Interviewer: A nanobody on this part of Ribonuclease HI faces exposed hydrophobic side chains, with arginines along a helix and acidic groups around neighbouring strands. How does it satisfy all of them at once? Here are the sequences, numbered sequentially along each chain, without antibody numbering.

Target: MPVVECDIQTARAALADAGASFSDGNSEHELWHADLGDAHAVAYADKLVVQGGSPTDITAVVQPDRGGRVHAYFDGASRGNPGPAAVGWVLVSGDGGIVAEGGDTIGRATNNQAEYDALIAALEAAADFGFDDIELRGDSQLVEKQLTGAWDTNDPDLRRKRVRARELLTGFDDWSITHVPRATNERADALANEALDDA

Starting nanobody: QVQLVESGGGLVQAGGSLRLSCAASGSLRNEFVVGWYRQAPGKQREVVATSLSRRVINYADSVKGRFTISRDNDKNTVDLQMNNLKPEDTADYYCRAGKDTDPDDPGDYWGQGTQVTVSS

A model of the two together, with the target as the first chain:
């Protein structure tokens, strides 16, 4: 469930131009709701919470082509190997601001599957913003080494996920991946664990 | 469909340099892992260099520091700059474009090869 940081008046205008339908907020903290395609947005003072089967139907409309570089932090959490699992991700622009963040459960997965699914979730979220370059940041050595080709990927399921991740990367002019310490990845980790706790 | 054509091979003395170029008939943008492979007589084909992006590049240990791969997505070319060449670099050099780093995938495109001979 993506949370997009944005100027709410600009976002509303963009959604209206795209043909969204609007309704009143359900509480005093909700400014308005919008529906477009298979997506539903709840507007707050400085962000949209986007829901539905295809959140991209709204996120692609409200975030104009940004250009430049994005830093995408991702983390997979699994309670068991395999066990109940979730992903968390944070997109940070080149000037240091959070562009968007999210977390979601993914059913049962191994630790490595959850890390790859987090990578994929971060890439899917980033694809709508029109950045030129992406810097991937995670705390999985296996994902880093397999994605860069430094290690072979012999597990068929992880190989399918690696292929999917590389397909998404074709949308950028350039990319890299850097292993970061767990302490540097705390926000993505928290989002993954919050998704599991709330399920 | 992509066709790959290598050029730039030839005879060079040890210590010299050559630049190989691989021209593609279709787009080589970030859709492909591109690379150079080589095969010496009587030996198996081996990886020389691969590029997954302009910054994500792998080299065989035997060529690190001497060879540089580069890709130009506007010209649809993949070049291999080979410096400080040694007789053991003598081989047929092949350009590859694939969706994966594994060279056995069915969707791989290969060039016809270009011969490099390094004399002592």
């Amino acid at each position: 469930m993506p949370v997009v940081e944005c100027d709410i008046q600009t976002a509303r205008a963009a959604l209206a131009d795209a043909g969204a339908s609007f309704s009143d907020g359900n509480s005093e903290h909700e400014l308005w709701h919008a529906d477009l395609g298979d997506a539903h947005a709840v507007a707050y003072a400085d962000k949209l919470v986007v829901q539905g089967g295809s959140p991209t139907d709204i996120t692609a409309v409200v975030q104009p082509d940004r250009g430049g570089r994005v830093h995408a932090y991702f983390d997979g959490a699994s309670r068991g190997n395999p066990g109940p699992a979730a992903v968390g991700w944070v997109l940070v622009s080149g000037d240091g601001g959070i562009v968007a963040e999210g977390g979601d459960t993914i059913g049962r997965a191994t630790n490595n599957q959850a890390e790859y699914d987090a990578l994929i979730a971060a890439l899917e979220a980033a694809a709508d913003f029109g950045f030129d370059d992406i810097e991937l940041r995670g705390d999985s050595q296996l994902v880093e080494k397999q994605l860069t080709g430094a290690w072979d990927t012999n597990d068929p399921d992880l190989r399918r996920k690696r292929v999917r991740a590389r397909e998404l990367l074709t949308g950028f002019d350039d990319w890299s991946i850097t292993h970061v310490p767990r302490a540097t990845n705390e926000r993505a980790d928290a989002l993954a664990n919050e998704a599991l706790d709330d399920a | 469909q992509v066709q790959l054509v290598e050029s730039g091979g030839g005879l060079v003395q040890a210590g010299g340099s050559l630049r190989l170029s691989c021209a593609a008939s279709g787009s080589l943008r970030n859709e492909f892992v591109v690379g150079w492979y080589r095969q010496a007589p009587g030996k198996q084909r081996e990886v020389v260099a691969t590029s997954l992006s302009r910054r994500v590049i792998n080299y065989a240990d035997s060529v690190k520091g001497r060879f540089t791969i580069s890709r130009d997505n506007d010209k649809n070319t993949v070049d291999l700059q080979m410096n400080n060449l040694k007789p053991e670099d003598t081989a047929d050099y092949y350009c590859r474009a694939g969706k994966d780093t594994d060279p056995d995938d069915p969707g791989d495109y290969w060039g016809q090869g270009t011969q490099v001979t390094v004399s002592s």

Designer: At the start, the binder's CDR2 lies against target T148 and D174 to S176, while its CDR3 reaches target R162 and R166. All structures and outcomes here are computed, not measured. Each design is built on, and compared with, the best so far: the incumbent.

Interviewer: Take P103→E in the binder's CDR3. The proline has no steady target contact.

Designer: It is predicted to be neutral. The glutamate finds no partner either, and the starting design remains the incumbent.

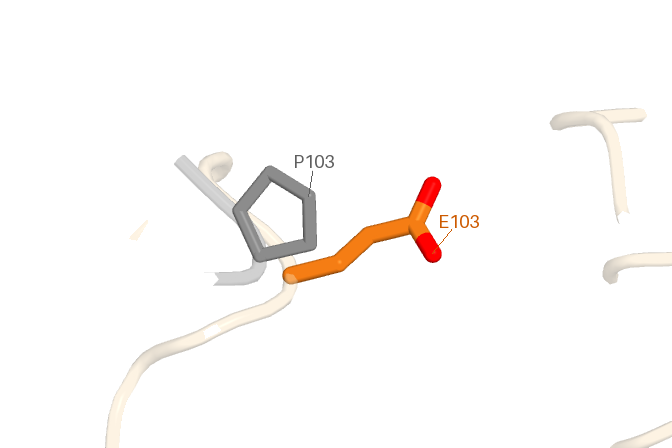
P103→E, with no target residue near enough to draw; close-ups show old side chains gray, new ones orange and target residues blue. Here and below, any dashes link polar atoms that lie close in one sampled model; a bond that most other predictions lack is treated as absent in the text.

Interviewer: What about I57→L in CDR2 with P103→Y and D104→Y in CDR3? None of the original residues holds the target.

Designer: The modelled interface improves, and all three carry forward. Y103 rests against target R159, while L57 and Y104 stay free. Binder T101 now meets target R166, and binder D102 meets target D152 despite their like charges. The loop may sit better, but no single mutation can take credit.

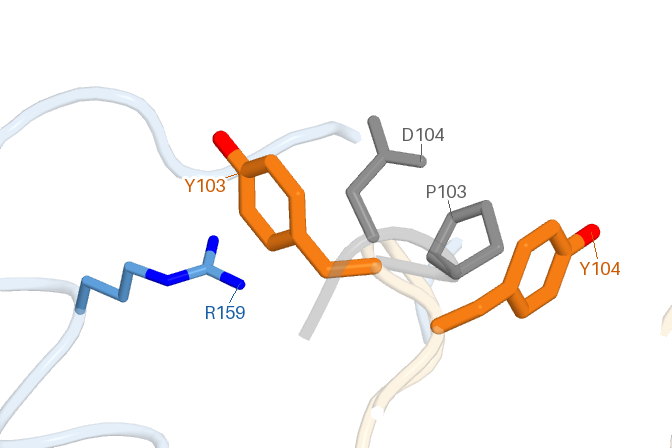
P103→Y and D104→Y, with target R159.

Interviewer: In CDR2, S53 hydrogen-bonds to target D174 and the W175 backbone, and lies against W175. How does S53→W fare?

Designer: It comes out far behind in the prediction. The tryptophan only grazes target T170, and the binder shifts, losing its R29 salt bridge to target D173 and its F32 contacts with target R166 and L169. The spot probably needs a small hydrogen-bonding side chain.

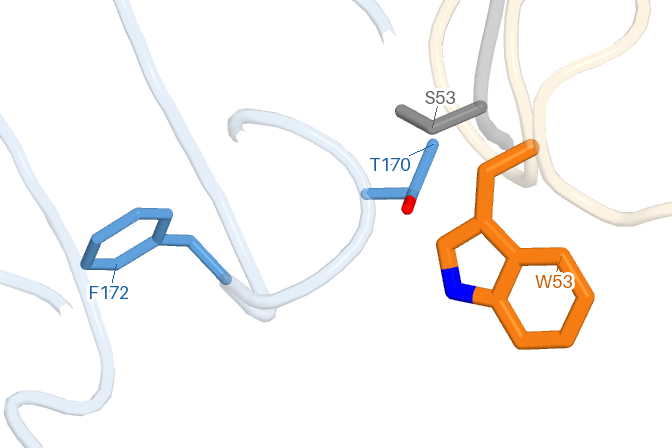
S53→W with target T170 and F172, the old binder laid onto the new pose.

Interviewer: And K99→I in CDR3, where the lysine just brushes target R166?

Designer: Predicted affinity decreases sharply. Isoleucine skims target V163 and R166, and such faint contacts don't explain the loss. The lysine stays.

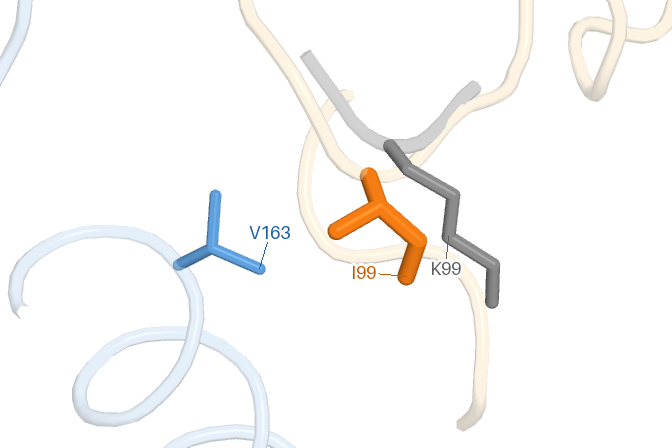
K99→I, with target V163.

Interviewer: Consider L52→Q, D100→Y and Y103→W together. CDR2's L52 nestles against target T148 and W175, with a backbone hydrogen bond to W175. In CDR3, D100 forms a salt bridge with target R162, and Y103 meets target R159.

Designer: The modelled interface deteriorates badly, with no reliable placement of the binder. Losing hydrophobic packing or a charge pair could each matter, but this design cannot separate them.

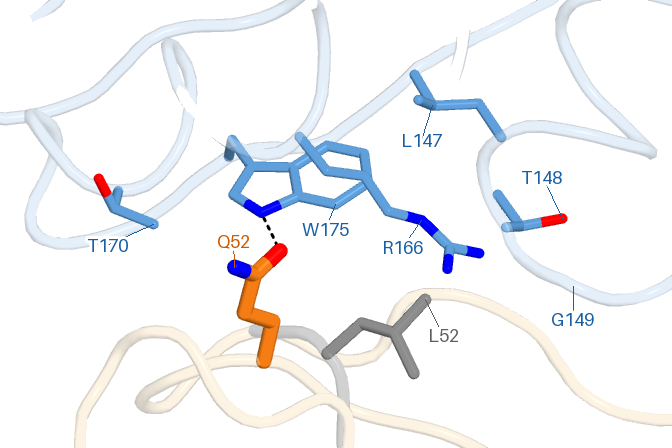
L52→Q, with surrounding target residues including T148, R166 and W175.

Interviewer: N58, in CDR2, hydrogen-bonds to the backbone of target T148. What does N58→D do?

Designer: It is expected to hurt greatly, and the binding orientation becomes uncertain. Asparagine's amide can donate to a backbone carbonyl. Aspartate cannot, and would plausibly face that oxygen with a negative charge.

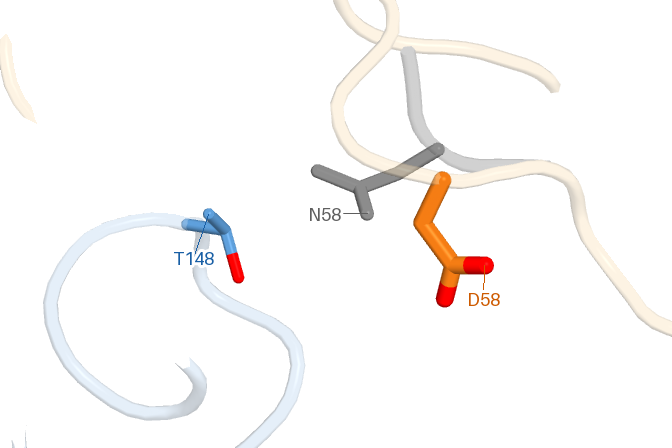
N58→D with target T148, the variant laid onto the earlier design's pose.

Interviewer: Next is E31→L in CDR1. The glutamate has no lasting partner on the target.

Designer: This design comes out ahead in the prediction and becomes the incumbent. Leucine has no lasting partner either, so contacts leave the gain unexplained.

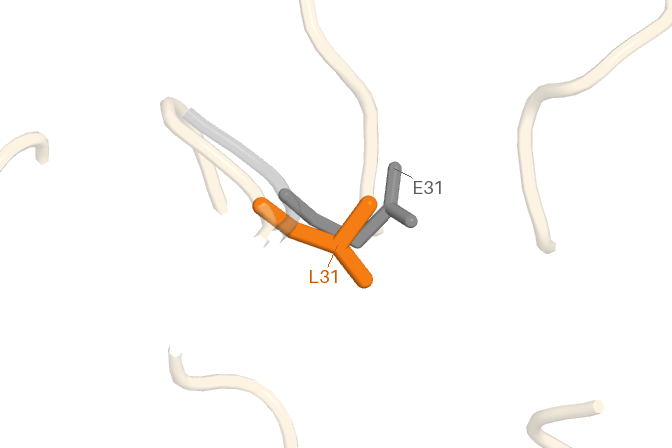
E31→L, with no target residue near enough to draw.

Interviewer: Now F32→W, S53→F and R55→H. CDR1's F32 lies against target R166, L169, T170 and W175, and S53 bonds to target D174 and W175. CDR2's R55 sits near target R69, forms salt bridges with E135 and D174, and hydrogen-bonds to S176.

Designer: The combination is predicted to be strongly deleterious, leaving no trustworthy arrangement. Bulk at 53 is a suspect, given the tryptophan result, but the other mutations could contribute.

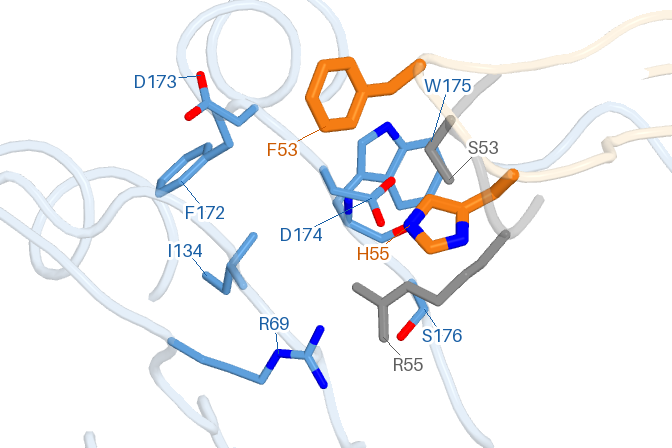
R55→H and S53→F with target residues including D174, W175 and S176, the variant laid onto the earlier design's pose.

Interviewer: What about L52→T alone, replacing the leucine against target T148 and W175?

Designer: Predicted affinity decreases steeply, and the binder has no dependable position. Threonine is shorter and more polar, so it probably cannot cover that patch as leucine does.

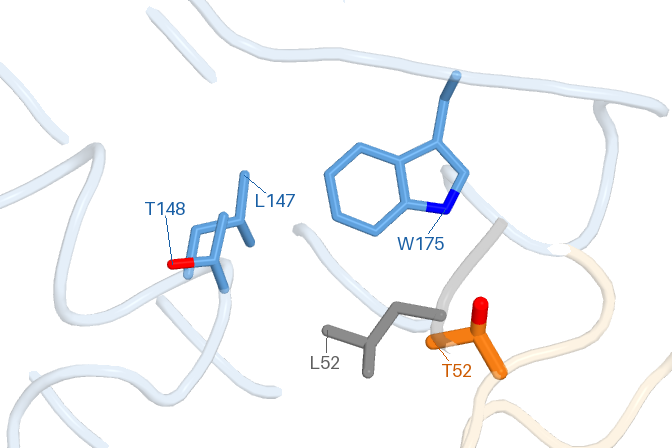
L52→T, with target L147, T148 and W175.

Interviewer: CDR3's D108 makes no stable contact with the target. How does D108→S compare?

Designer: It is expected to help, and joins the incumbent. Serine makes no stable contact either. Binder F32 actually loses touch with target L169 and T170, as does binder V56 with target T148, so the contacts don't account for the improvement.

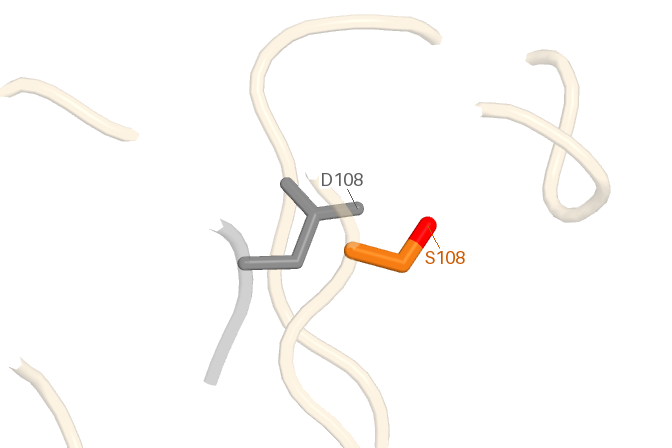
D108→S, with no target residue near enough to draw.

Interviewer: Take R29→N, R54→K and D100→W. CDR1's R29 grazes target T170, and D100 now only brushes target R162 and R166. CDR2's R54 lies along target D174, bonding to it through its own backbone, and also hydrogen-bonds to the target's D173 backbone.

Designer: The modelled interface deteriorates severely, with no convincing docking. Lysine lacks arginine's broad hydrogen-bonding group, and tryptophan removes an acid near target arginines, but the blame cannot be assigned.

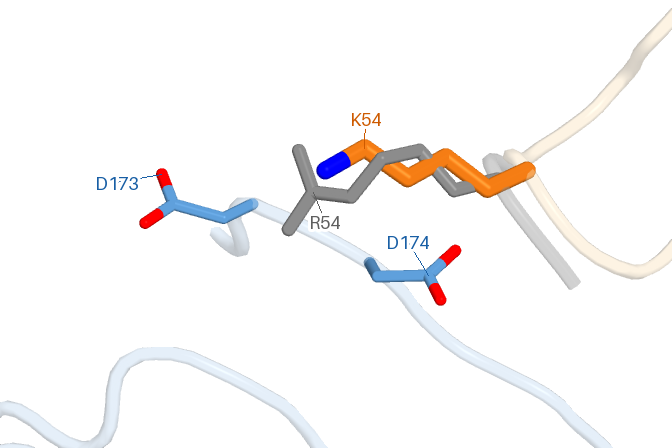
R54→K, with target D173 and D174.

Interviewer: And F32→L by itself? The ring currently leans on target R166 and W175.

Designer: It comes out behind in the prediction. Leucine keeps those partners and adds target T170. Binder V56 and N58 regain target T148, and binder D100 pairs with target R166, though binder R55 no longer presses against target D174. A flat ring may suit arginine and tryptophan better, so F32 stays.

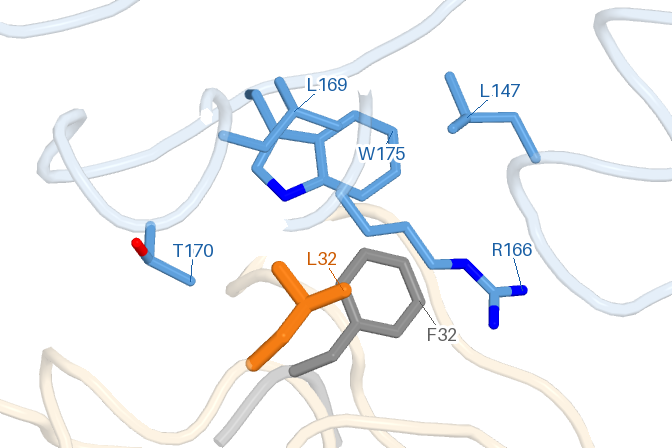
F32→L, with target residues including R166, T170 and W175.

Interviewer: What of D102→N in CDR3? The aspartate has no steady partner at this stage.

Designer: Predicted affinity is about unchanged. Asparagine is equally unengaged, suggesting this charge matters little. The incumbent stands.

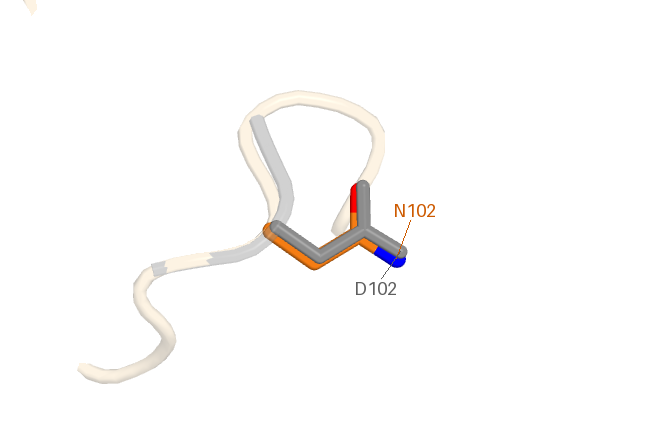
D102→N, with no target residue near enough to draw.

Interviewer: Then L52→D, again replacing the leucine on target T148 and W175?

Designer: It is predicted to be highly deleterious, and no credible complex emerges. Burying a charge there is likely costly. As with threonine, and glutamine in the combined design, a hydrophobic side chain has given way to a polar one.

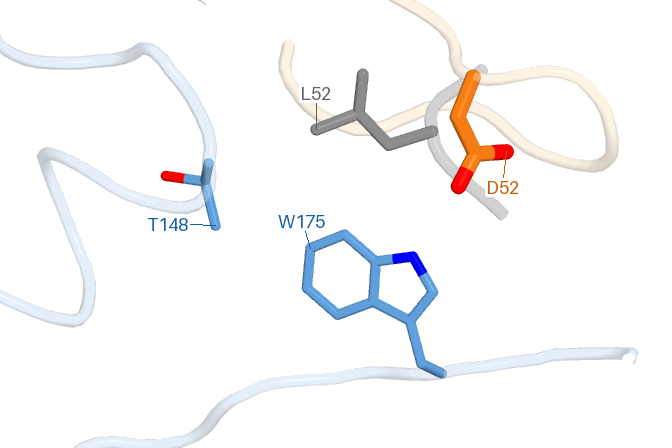
L52→D, with target T148 and W175.

Interviewer: How about R55→N? The arginine forms salt bridges with target E135 and D174, while sitting near the like charge of target R69.

Designer: That is expected to hurt, so R55 stays. Asparagine hydrogen-bonds to D174 but gives up the salt bridges, which apparently outweigh any repulsion from R69.

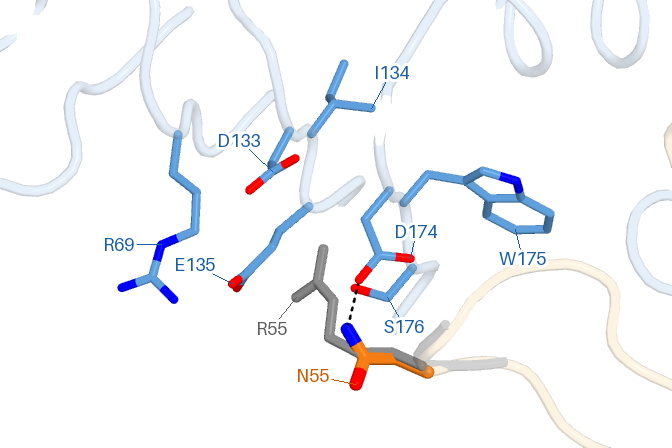
R55→N, with target residues including R69, E135 and D174.

Interviewer: Consider Y103→E. In the incumbent, this CDR3 tyrosine no longer holds a steady target contact.

Designer: The modelled interface improves, making this the incumbent. Glutamate has no steady contact either, so the cause is unclear. It was neutral when it replaced the starting proline, so the gain may depend on the other mutations or on removing tyrosine.

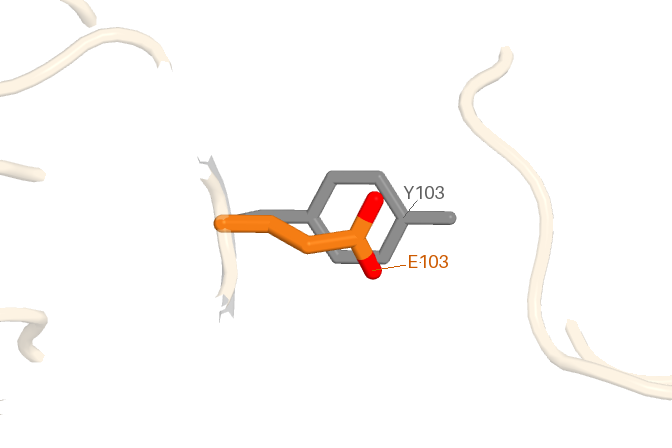
Y103→E, with no target residue near enough to draw.

Interviewer: Which design is best overall?

Designer: That one, carrying E31→L, I57→L, P103→E, D104→Y and D108→S. It comes out far ahead of the start in the prediction, with a confidently modelled interface.

Final nanobody: QVQLVESGGGLVQAGGSLRLSCAASGSLRNLFVVGWYRQAPGKQREVVATSLSRRVLNYADSVKGRFTISRDNDKNTVDLQMNNLKPEDTADYYCRAGKDTDEYDPGSYWGQGTQVTVSS

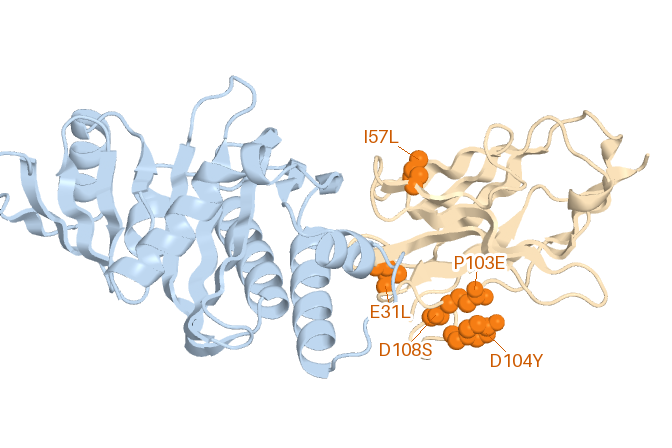
The final complex, with the target pale blue, the binder pale orange and side chains that differ from the start as orange spheres.

Interviewer: So what does this target want from a binder?

Designer: The predictions favor hydrophobic cover around target W175: binder L52 also reaching T148, aromatic F32 also reaching R166, and V56 also reaching S176. They favor a small serine at 53, hydrogen-bonding to target D174 and W175, beside the backbone bond from binder R54.

Complementary charges surround this core. Binder R55 pairs with target E135 and D174, binder R29 with target D173, and binder D100 with target R162 and R166, although R29, R54 and D100 were only changed in combinations. Binder N58 and K99 are also worth keeping, despite lacking steady final contacts.

The modelled gains come at positions that end up without direct contact, so those are worth exploring in context. What the predictions disfavor is a polar residue at 52, bulk at 53, an acid at 58, isoleucine at 99, and losing the ring at 32 or the positive charge at 55.